Designing an antibody Fv against a Bacillales cytoplasmic protein

The target is a cytoplasmic protein from Bacillales, or possibly one domain of it. The site is mostly helical, bordered by strand and loop residues, and mixes hydrophobic patches with charged side chains.

Target sequence: MHIKFSCTGGLANLHLTFQTDTTDLPEEQAKELINLIQQSNLFHLKPSEVKGAAIQGADAFSYELGITDDEKNVSFSVNDLTAPKDMLPVLDYLRNLAIKEKMEK

Starting Fv: VH: EVQLVESGGGLVQPGRSLRLSCTASGFTFSKYIMSWVRQAPGKGLEWVAEIFVIDDTAHTEYAESVKGRFTISRDDSKSIVYLQMNSLRTEDTALYYCTRTDFGSKGKKGPVGYGMDVWGKGTTVTVSS VL: DIQMTQSPSSVSASVGDRVTITCRASQSVYYSLNWYQQKPGKAPKLLIYARKRLQSGVPSRFSGSGSGTDFTLTISSLQPEDFASYFCQQYFGARWTFGGGTKVEME

Folding the sequences together gives this model.
């Protein structure tokens, strides 16, 4: 799977961008991420259920998420308040992974 | 030899300010998430704040109970974390721990997981008339 | 914020007993749960991270299980040094929260 992710917000106005293919991740990270994506069922979400306004809050994160799997392509623009509950684990994992990679630089 | 040492606690009146310091040694300070955790007498643990640095920009989060009153900061050249506590309340009375958060095992290759693997002994803040 | 509820609040046990402590989250935290041990007058010590992974130097009699909203810390055969308080902590959300603690005491 190819993943495009961006995260903006928090008190320090964090801005992270992250792009990867799951085949390029360490094996354990890839397995965890793929499992979360499968559990979220996001390839079957209706666009109207995940469309959110661009909302800027001091404590909220905003996300752009694109996932491509050979035949399927989905894209979402959500925040902590508008994201479907099942998407939050994917967003949280990707944010933490992006932070980890940035701090290890 | 990894060590965290807190200082700056004391007795203060409500509405006053206090600054805590945490001196770190024995590790590469700039590569960790640093946090403050407090424990009121006879009570459980409460996470207070965290700070990390990406591209020379500090990023912080705060517990709702302290947001707007407390400010976490760090000086990576001196390996010191600070907690500026303003508008102190009696409910801020606690032992304040400085903590280091690990990224799990071996950087990039480990699982994505976070644990506070090093704790200081704490510094006591008492807010009382 | 995600609320963490521990039970029991205290347990009386003898050396050699199997002790089970539970932690329940107000919403799913998936795998993002830690366990800490705190002895009287001491700082907390990380026991388990990512729900089930033992921190270095932690004896194998400690184990963690569960996922989502329900988590368990088990001490398979209680030792004298295990009388302490135990706390769960979630790190799924941006703001981390601890459970209220469980005191494991003699008898």
């Amino acid at each position: 799977m190819h993943i495009k992710f961006s995260c903006t917000g928090g008190l320090a106005n964090l801005h992270l961008t992250f792009q990867t293919d799951t085949t390029d991740l360490p094996e354990e990270q890839a397995k965890e991420l793929i499992n979360l994506i499968q559990q979220s069922n996001l390839f079957h979400l209706k666009p109207s259920e995940v469309k959110g306004a661009a909302i800027q809050g001091a404590d909220a994160f905003s996300y752009e998420l694109g996932i491509t799997d050979d035949e399927k392509n989905v894209s979402f623009s959500v925040n902590d308040l508008t994201a479907p509950k099942d998407m939050l684990p994917v967003l949280d994992y990707l944010r933490n992974l992006a932070i980890k990679e940035k701090m290890e630089k | 030899e990894v060590q965290l040492v807190e200082s700056g606690g004391g007795l203060v009146q409500p509405g006053r300010s206090l600054r805590l310091s945490c001196t770190a040694s024995g590790f590469t300070f700039s590569k960790y998430i640093m946090s403050w955790v407090r424990q009121a007498p006879g009570k459980g643990l409460e996470w207070v704040a965290e700070i990390f640095v990406i591209d020379d920009t500090a990023h912080t989060e705060y517990a709702e109970s302290v947001k707007g009153r407390f400010t976490i900061s760090r000086d990576d050249s001196k390996s010191i974390v600070y907690l500026q506590m303003n508008s102190l309340r009696t409910e801020d009375t606690a032992l304040y721990y400085c903590t280091r958060t690990d990224f799990g095992s071996k950087g990039k290759k480990g699982p994505v997981g976070y644990g506070m693997d090093v704790w200081g002994k704490g510094t006591t803040v008492t807010v009382s008339s | 914020d995600i609320q963490m509820t521990q039970s029991p609040s205290s347990v009386s046990a003898s050396v050699g007993d199997r002790v089970t402590i539970t932690c329940r989250a107000s919403q799913s935290v998936y795998y993002s749960l830690n366990w800490y041990q705190q002895k009287p007058g001491k700082a907390p010590k990380l026991l388990i991270y990512a729900r089930k992974r033992l921190q270095s130097g932690v004896p194998s009699r400690f184990s963690g299980s569960g996922s989502g909203t329900d988590f368990t810390l088990t001490i398979s055969s209680l030792q004298p040094e295990d009388f302490a308080s135990y706390f769960c902590q979630q790190y799924f959300g941006a703001r981390w929260t601890f459970g209220g603690g469980t005191k494991v005491e003699m008898e």

All structures and binding effects here are computed estimates that await experimental testing. Numbering is sequential along each chain; binder residues carry VH or VL, and unprefixed residues belong to the target. Each variant is built on the reference, the best design so far, initially the starting Fv.

Compared with the reference, does VH His59Leu/VH Lys109Ser/VL Tyr30Ile improve binding?

Result: No, predicted binding is on a par, and the reference stays. The pose shifts, with VL Ile30 lying against Leu88 and Asp92 where the tyrosine met Leu36 and Pro89. VH Ser109 settles against Pro26, but VH Leu59 gives up packing on Ala12 and Leu14, and VH Lys67 loses its salt bridge to Asp59. Gains and losses may cancel.

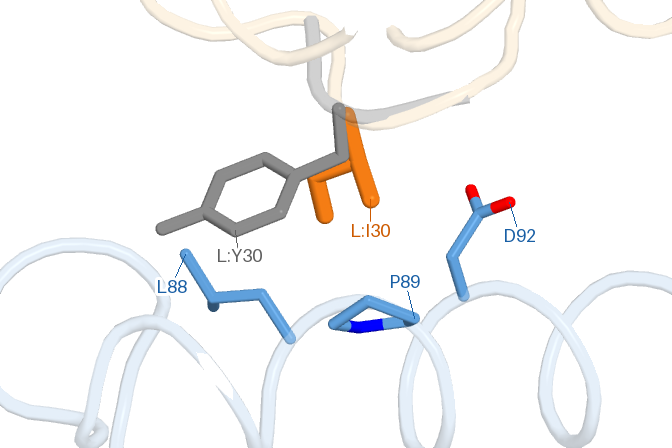
VL Tyr30Ile near Leu88, Pro89 and Asp92, with the old binder laid onto the new pose, the old side chain gray, the new orange and target residues blue. The close-ups each come from a single predicted structure, whose polar contacts are dashed; a bond that most other predictions lack is treated as absent in the text.

Is VL Tyr31Trp an improvement over the reference?

Result: No, it is a predicted step backward. The tyrosine hydrogen-bonds to Asn35, which the bulkier tryptophan may be unable to do, although the variant cannot be placed reliably enough to tell.

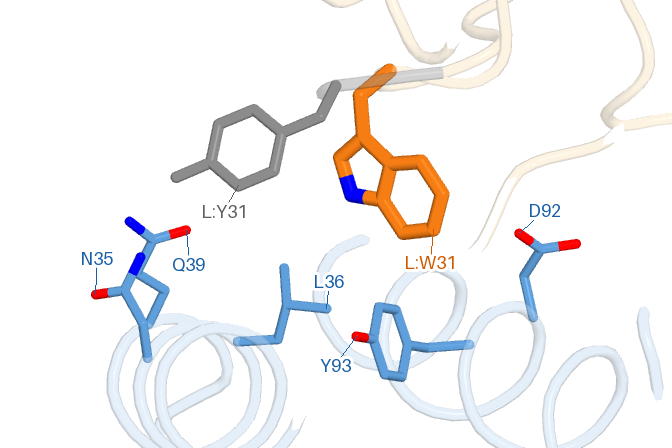
VL Tyr31Trp among target Asn35, Leu36, Gln39, Asp92 and Tyr93.

Does VH Ser30Leu/VH Tyr32Trp/VH Val53Ile retain less affinity than the reference?

Result: Yes, it is predicted to retain less. All three original residues only graze Met103, and each replacement adds bulk. Crowding of the loops is possible, but the variant's pose is uncertain.

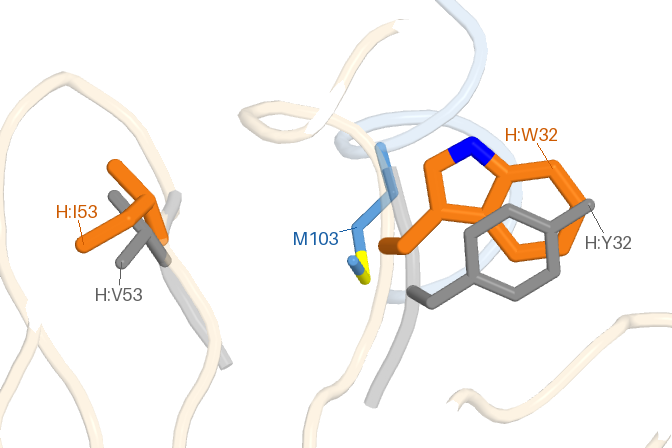
VH Tyr32Trp and VH Val53Ile beside target Met103.

Does VH Gly107Arg/VH Gly110Leu sacrifice binding strength?

Result: Yes, computed strength is sacrificed. In the reference, these CDR-H3 glycines make backbone hydrogen bonds to Lys100 and Gln29, respectively. Glycine allows backbone shapes that other residues resist, so the loop may need that freedom, though no dependable pose confirms it.

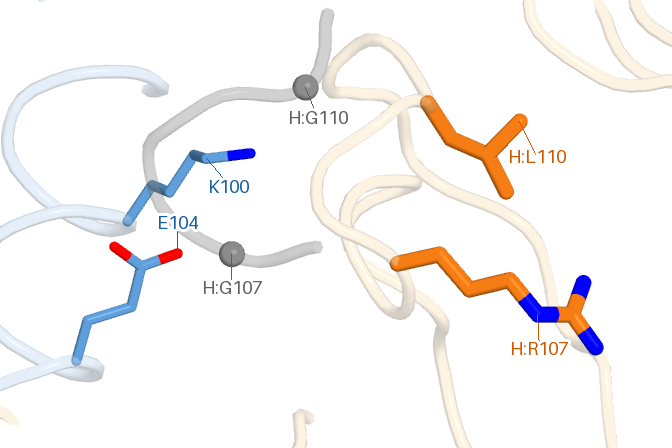
VH Gly107Arg and VH Gly110Leu laid onto the earlier pose, with target Lys100 and Glu104.

Set against the reference, does VH Gly110Pro/VH Pro111Tyr/VL Phe92His bind better?

Result: No, predicted binding declines. Proline restricts the backbone that bonded to Gln29, while a more polar histidine replaces the phenyl ring resting on Leu88, Pro89 and Asp92. The new contacts are unresolved, and no single replacement can be blamed.

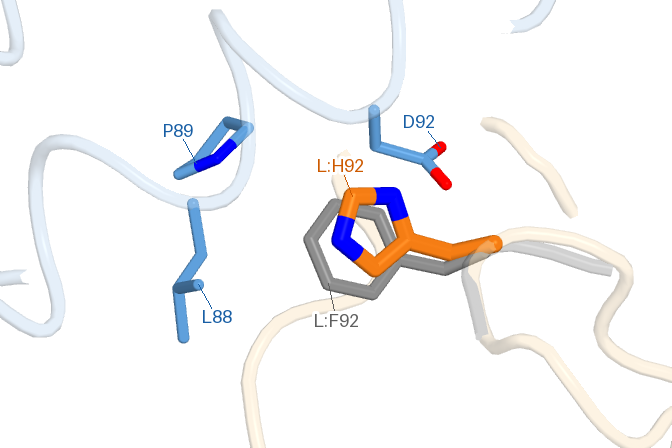
VL Phe92His laid onto the earlier pose, with target Leu88, Pro89 and Asp92.

Is VH Pro111Val/VH Tyr114Phe an improvement?

Result: Yes, a predicted improvement, and both replacements enter the reference. VH Val111 packs against Glu28, which the proline only brushed. VH Phe114 stays against Asn96 without the tyrosine's hydrogen bond to that residue's backbone, suggesting the hydroxyl is dispensable. Some packing on Met103 and Glu104 is lost elsewhere, and the gain belongs to the pair.

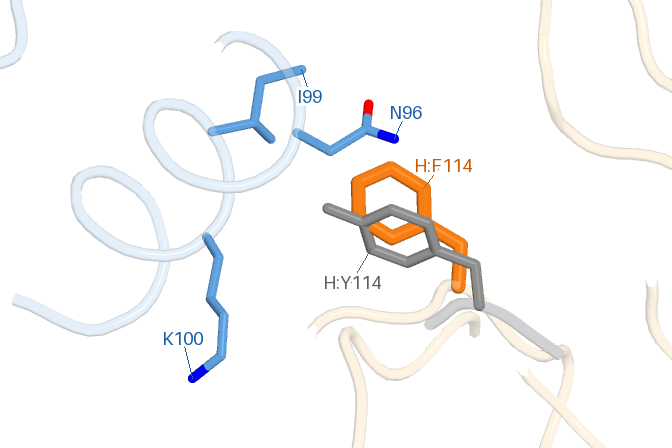
VH Tyr114Phe beside target Asn96, Ile99 and Lys100.

Does VH Ile33Tyr/VH Phe114Lys/VL Tyr30Gln hold less affinity than this reference?

Result: Yes, far less is predicted. The replacements remove aromatic rings from Asn96 and Pro89 and add bulk near Met103; VL Tyr30 also supplied a hydrogen bond to the Lys85 backbone. Flexible, polar side chains may cover those surfaces poorly, but there is no trustworthy pose to inspect.

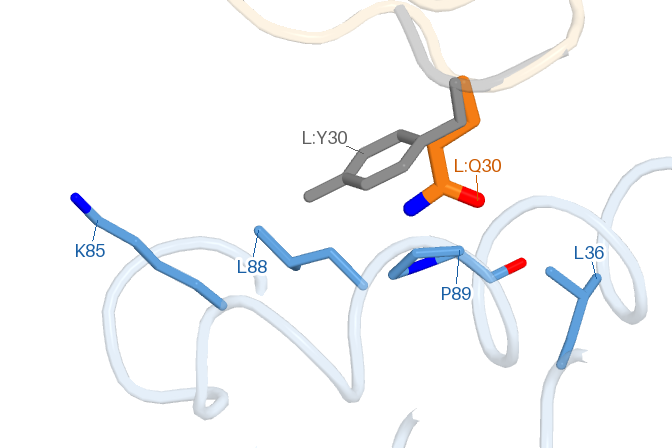
VL Tyr30Gln laid onto the earlier pose, with target Leu36, Lys85, Leu88 and Pro89.

Does VH His59Phe/VH Val111Arg cost binding strength?

Result: Yes, modelled strength falls sharply. In the reference, VH His59 lies against Leu14 and VH Val111 against Glu28. Phenylalanine by leucine and arginine by glutamate sound attractive, yet no clear binding arrangement emerges, and the contacts leave the loss unexplained.

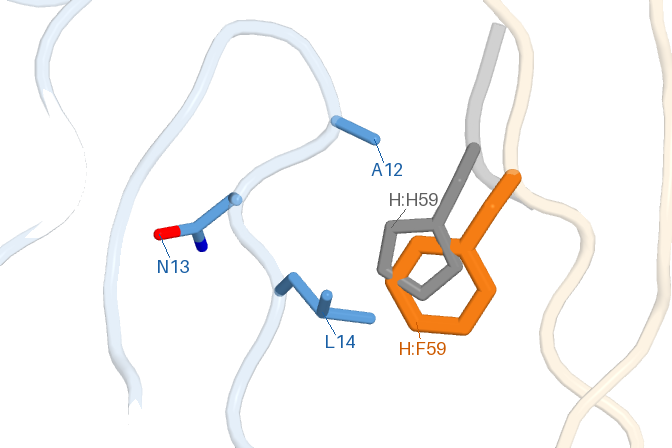
VH His59Phe near target Ala12, Asn13 and Leu14.

Compared with the reference, does VL Tyr91Phe improve binding?

Result: No, computed binding declines. Only a hydroxyl is removed, from a residue that scarcely reaches Asn96, so target contacts do not explain this. The hydroxyl might support the antibody's own loops, but the variant's placement is uncertain.

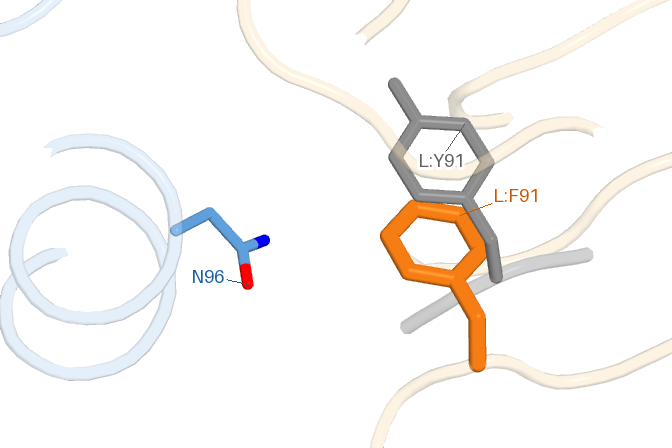
VL Tyr91Phe beside target Asn96.

Is VL Arg53Tyr an improvement on the reference?

Result: Yes, a large predicted improvement, and it is carried forward. This CDR-L2 position trades a salt bridge with Glu28 for hydrogen bonds to both Glu28 and Glu32. The rigid ring may present its hydroxyl to this acidic helix better than flexible arginine presents its charge. Elsewhere, VH Lys31 gains a bond to the Lys105 backbone and VH Ile54 reaches Leu14, although VH Asp102 approaches the like-charged Glu104.

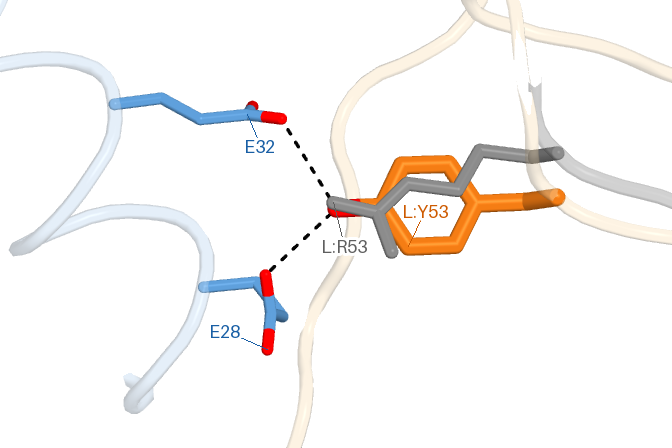
VL Arg53Tyr with target Glu28 and Glu32.

Does VH Lys108Asn/VL Phe92Leu/VL Ala94Met retain less affinity?

Result: Yes, it is expected to retain far less. VL Leu92 keeps contact with Asp92 but loses Leu88 and Pro89, and VH Asn108 lacks the lysine's backbone bond to Glu27. VL Met94 reaches Ile99, while VH Phe52 leaves it. The new contacts apparently cannot repay the lost ones.

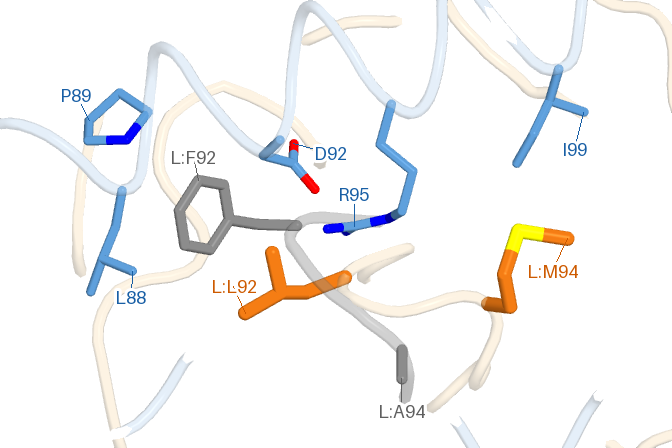
VL Phe92Leu and VL Ala94Met with target Leu88, Pro89, Asp92, Arg95 and Ile99.

Does VH Phe103Trp/VH Gly110Leu/VL Arg51Ser sacrifice strength?

Result: Yes, predicted strength drops. The Fv adopts a different pose, in which VH Trp103 meets Leu11 and Met103 but lacks the phenylalanine's contacts with Ile99 and Lys100. VH Leu110 exchanges the bond to Gln29 for packing around Tyr93 and Leu97. VL Ser51, short and neutral, loses the salt bridge to Glu32, a plausible part of the cost.

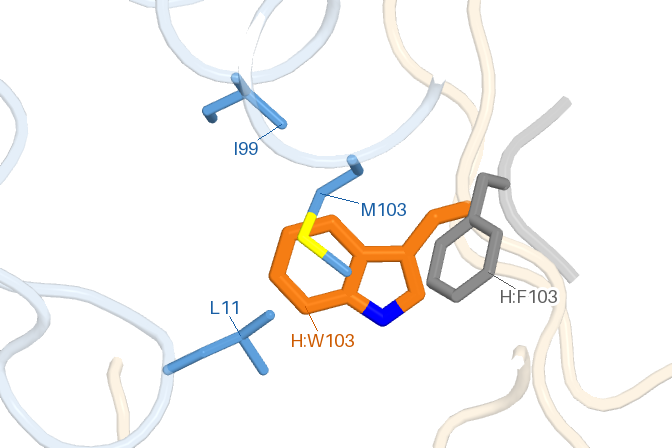
VH Phe103Trp with target Leu11, Ile99 and Met103, the old binder laid onto the new pose.

Next to the reference, does VL Arg51Leu/VL Phe92Met bind better?

Result: No, modelled binding declines steeply. The Glu32 salt bridge disappears again and the pose shifts. VL Met92 keeps Leu88 and gains a backbone bond to Arg95, but no longer covers Pro89 or Asp92. Both the lost charge and the lost ring may matter.

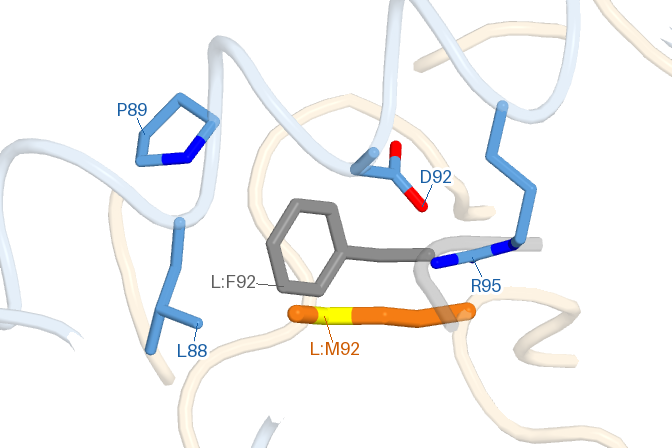
VL Phe92Met among target Leu88, Pro89, Asp92 and Arg95.

Is VH Ser105Met/VH Val111Ser/VL Tyr91Leu an improvement?

Result: No, it is a large predicted step backward. Both VH positions lose their backbone bonds to Lys100. VH Ser111 bonds to Gln29 and Tyr93 instead and gives up packing on Glu28, suggesting a rearranged CDR-H3. VL Leu91 makes no lasting target contact and may contribute, given the earlier loss with phenylalanine there.

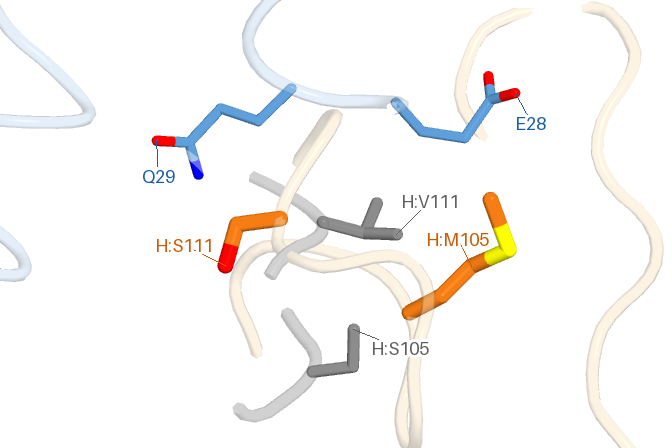
VH Val111Ser and VH Ser105Met with target Glu28 and Gln29.

Does VH Lys109Pro/VH Gly110Ser/VH Val111Pro keep less affinity than the reference?

Result: Yes, its computed affinity is far lower. This stretch loses its backbone bonds to Glu28, Gln29 and Lys100, although VH Pro111 now rests on Glu32. Prolines lack an amide hydrogen and, together with the loss of glycine, probably restrict the shapes the loop can take.

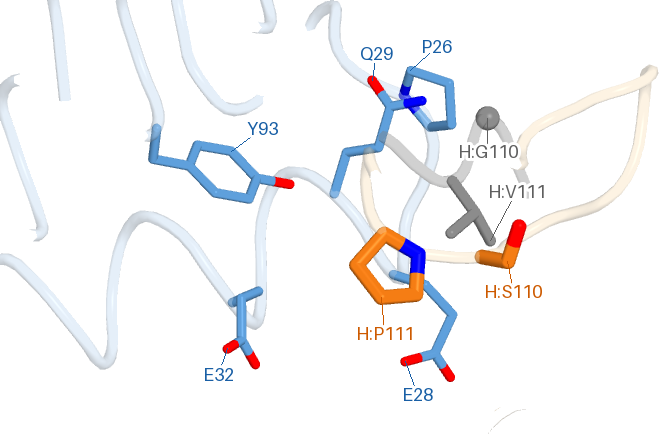
VH Val111Pro and VH Gly110Ser near target Pro26, Glu28, Gln29, Glu32 and Tyr93.

Does VH Phe103Tyr/VL Tyr30Gly/VL Tyr31Pro sacrifice binding strength?

Result: No, predicted strength improves, and all three replacements are kept. VL Pro31 loses the bond to Asn35 but adds Tyr93 to its packing on Glu32 and Leu36, while VL Gly30 only skims Leu36 and Pro89. VH Tyr103 holds Lys100 and Met103 but releases Ile99, and VL Tyr53 loses its bond to Glu32. A more compact CDR-L1 may fit the helices better, though no replacement is tested alone.

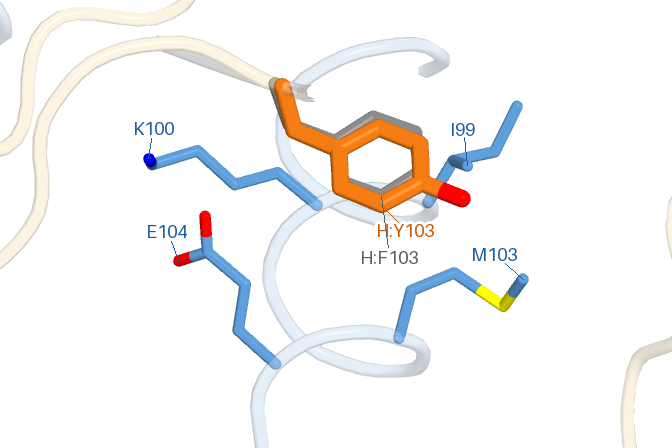
VH Phe103Tyr with target Ile99, Lys100, Met103 and Glu104.

The best design overall combines VH Phe103Tyr/VH Pro111Val/VH Tyr114Phe with VL Tyr30Gly/VL Tyr31Pro/VL Arg53Tyr. It is predicted to bind far better than the start, with a confidently modelled interface.

Final Fv: VH: EVQLVESGGGLVQPGRSLRLSCTASGFTFSKYIMSWVRQAPGKGLEWVAEIFVIDDTAHTEYAESVKGRFTISRDDSKSIVYLQMNSLRTEDTALYYCTRTDYGSKGKKGVVGFGMDVWGKGTTVTVSS VL: DIQMTQSPSSVSASVGDRVTITCRASQSVGPSLNWYQQKPGKAPKLLIYARKYLQSGVPSRFSGSGSGTDFTLTISSLQPEDFASYFCQQYFGARWTFGGGTKVEME

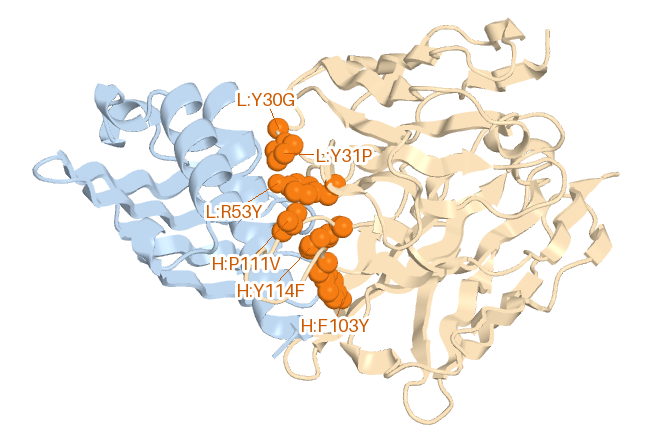
The final complex, with the target pale blue, the binder pale orange and side chains that differ from the start as orange spheres.

What, then, does this target want? The predictions favor a CDR-H3 whose backbone bonds to Gln29 and Lys100, with glycine at VH 110, valines at VH 111 and 112, and aromatic rings at VH 103 and 114 along the helix from Asn96 to Met103. In CDR-H2, hydrophobic VH Phe52 and VH Ile54 cover Ile99, Leu14 and Leu16, and VH Asp55 pairs with Lys102, though these three are never varied.

On the light chain, the clearest predicted gain is tyrosine at VL 53, facing Glu28. The predictions also favor keeping VL Tyr91 and, on evidence from combined replacements, arginine at VL 51 for Glu32, phenylalanine at VL 92 over Leu88 and Pro89, and a compact glycine and proline at VL 30 and 31. They disfavor tryptophan at VL 31, and combinations that replace VH Gly110, remove the charge at VL 51, or disturb the backbone hydrogen bonds of CDR-H3.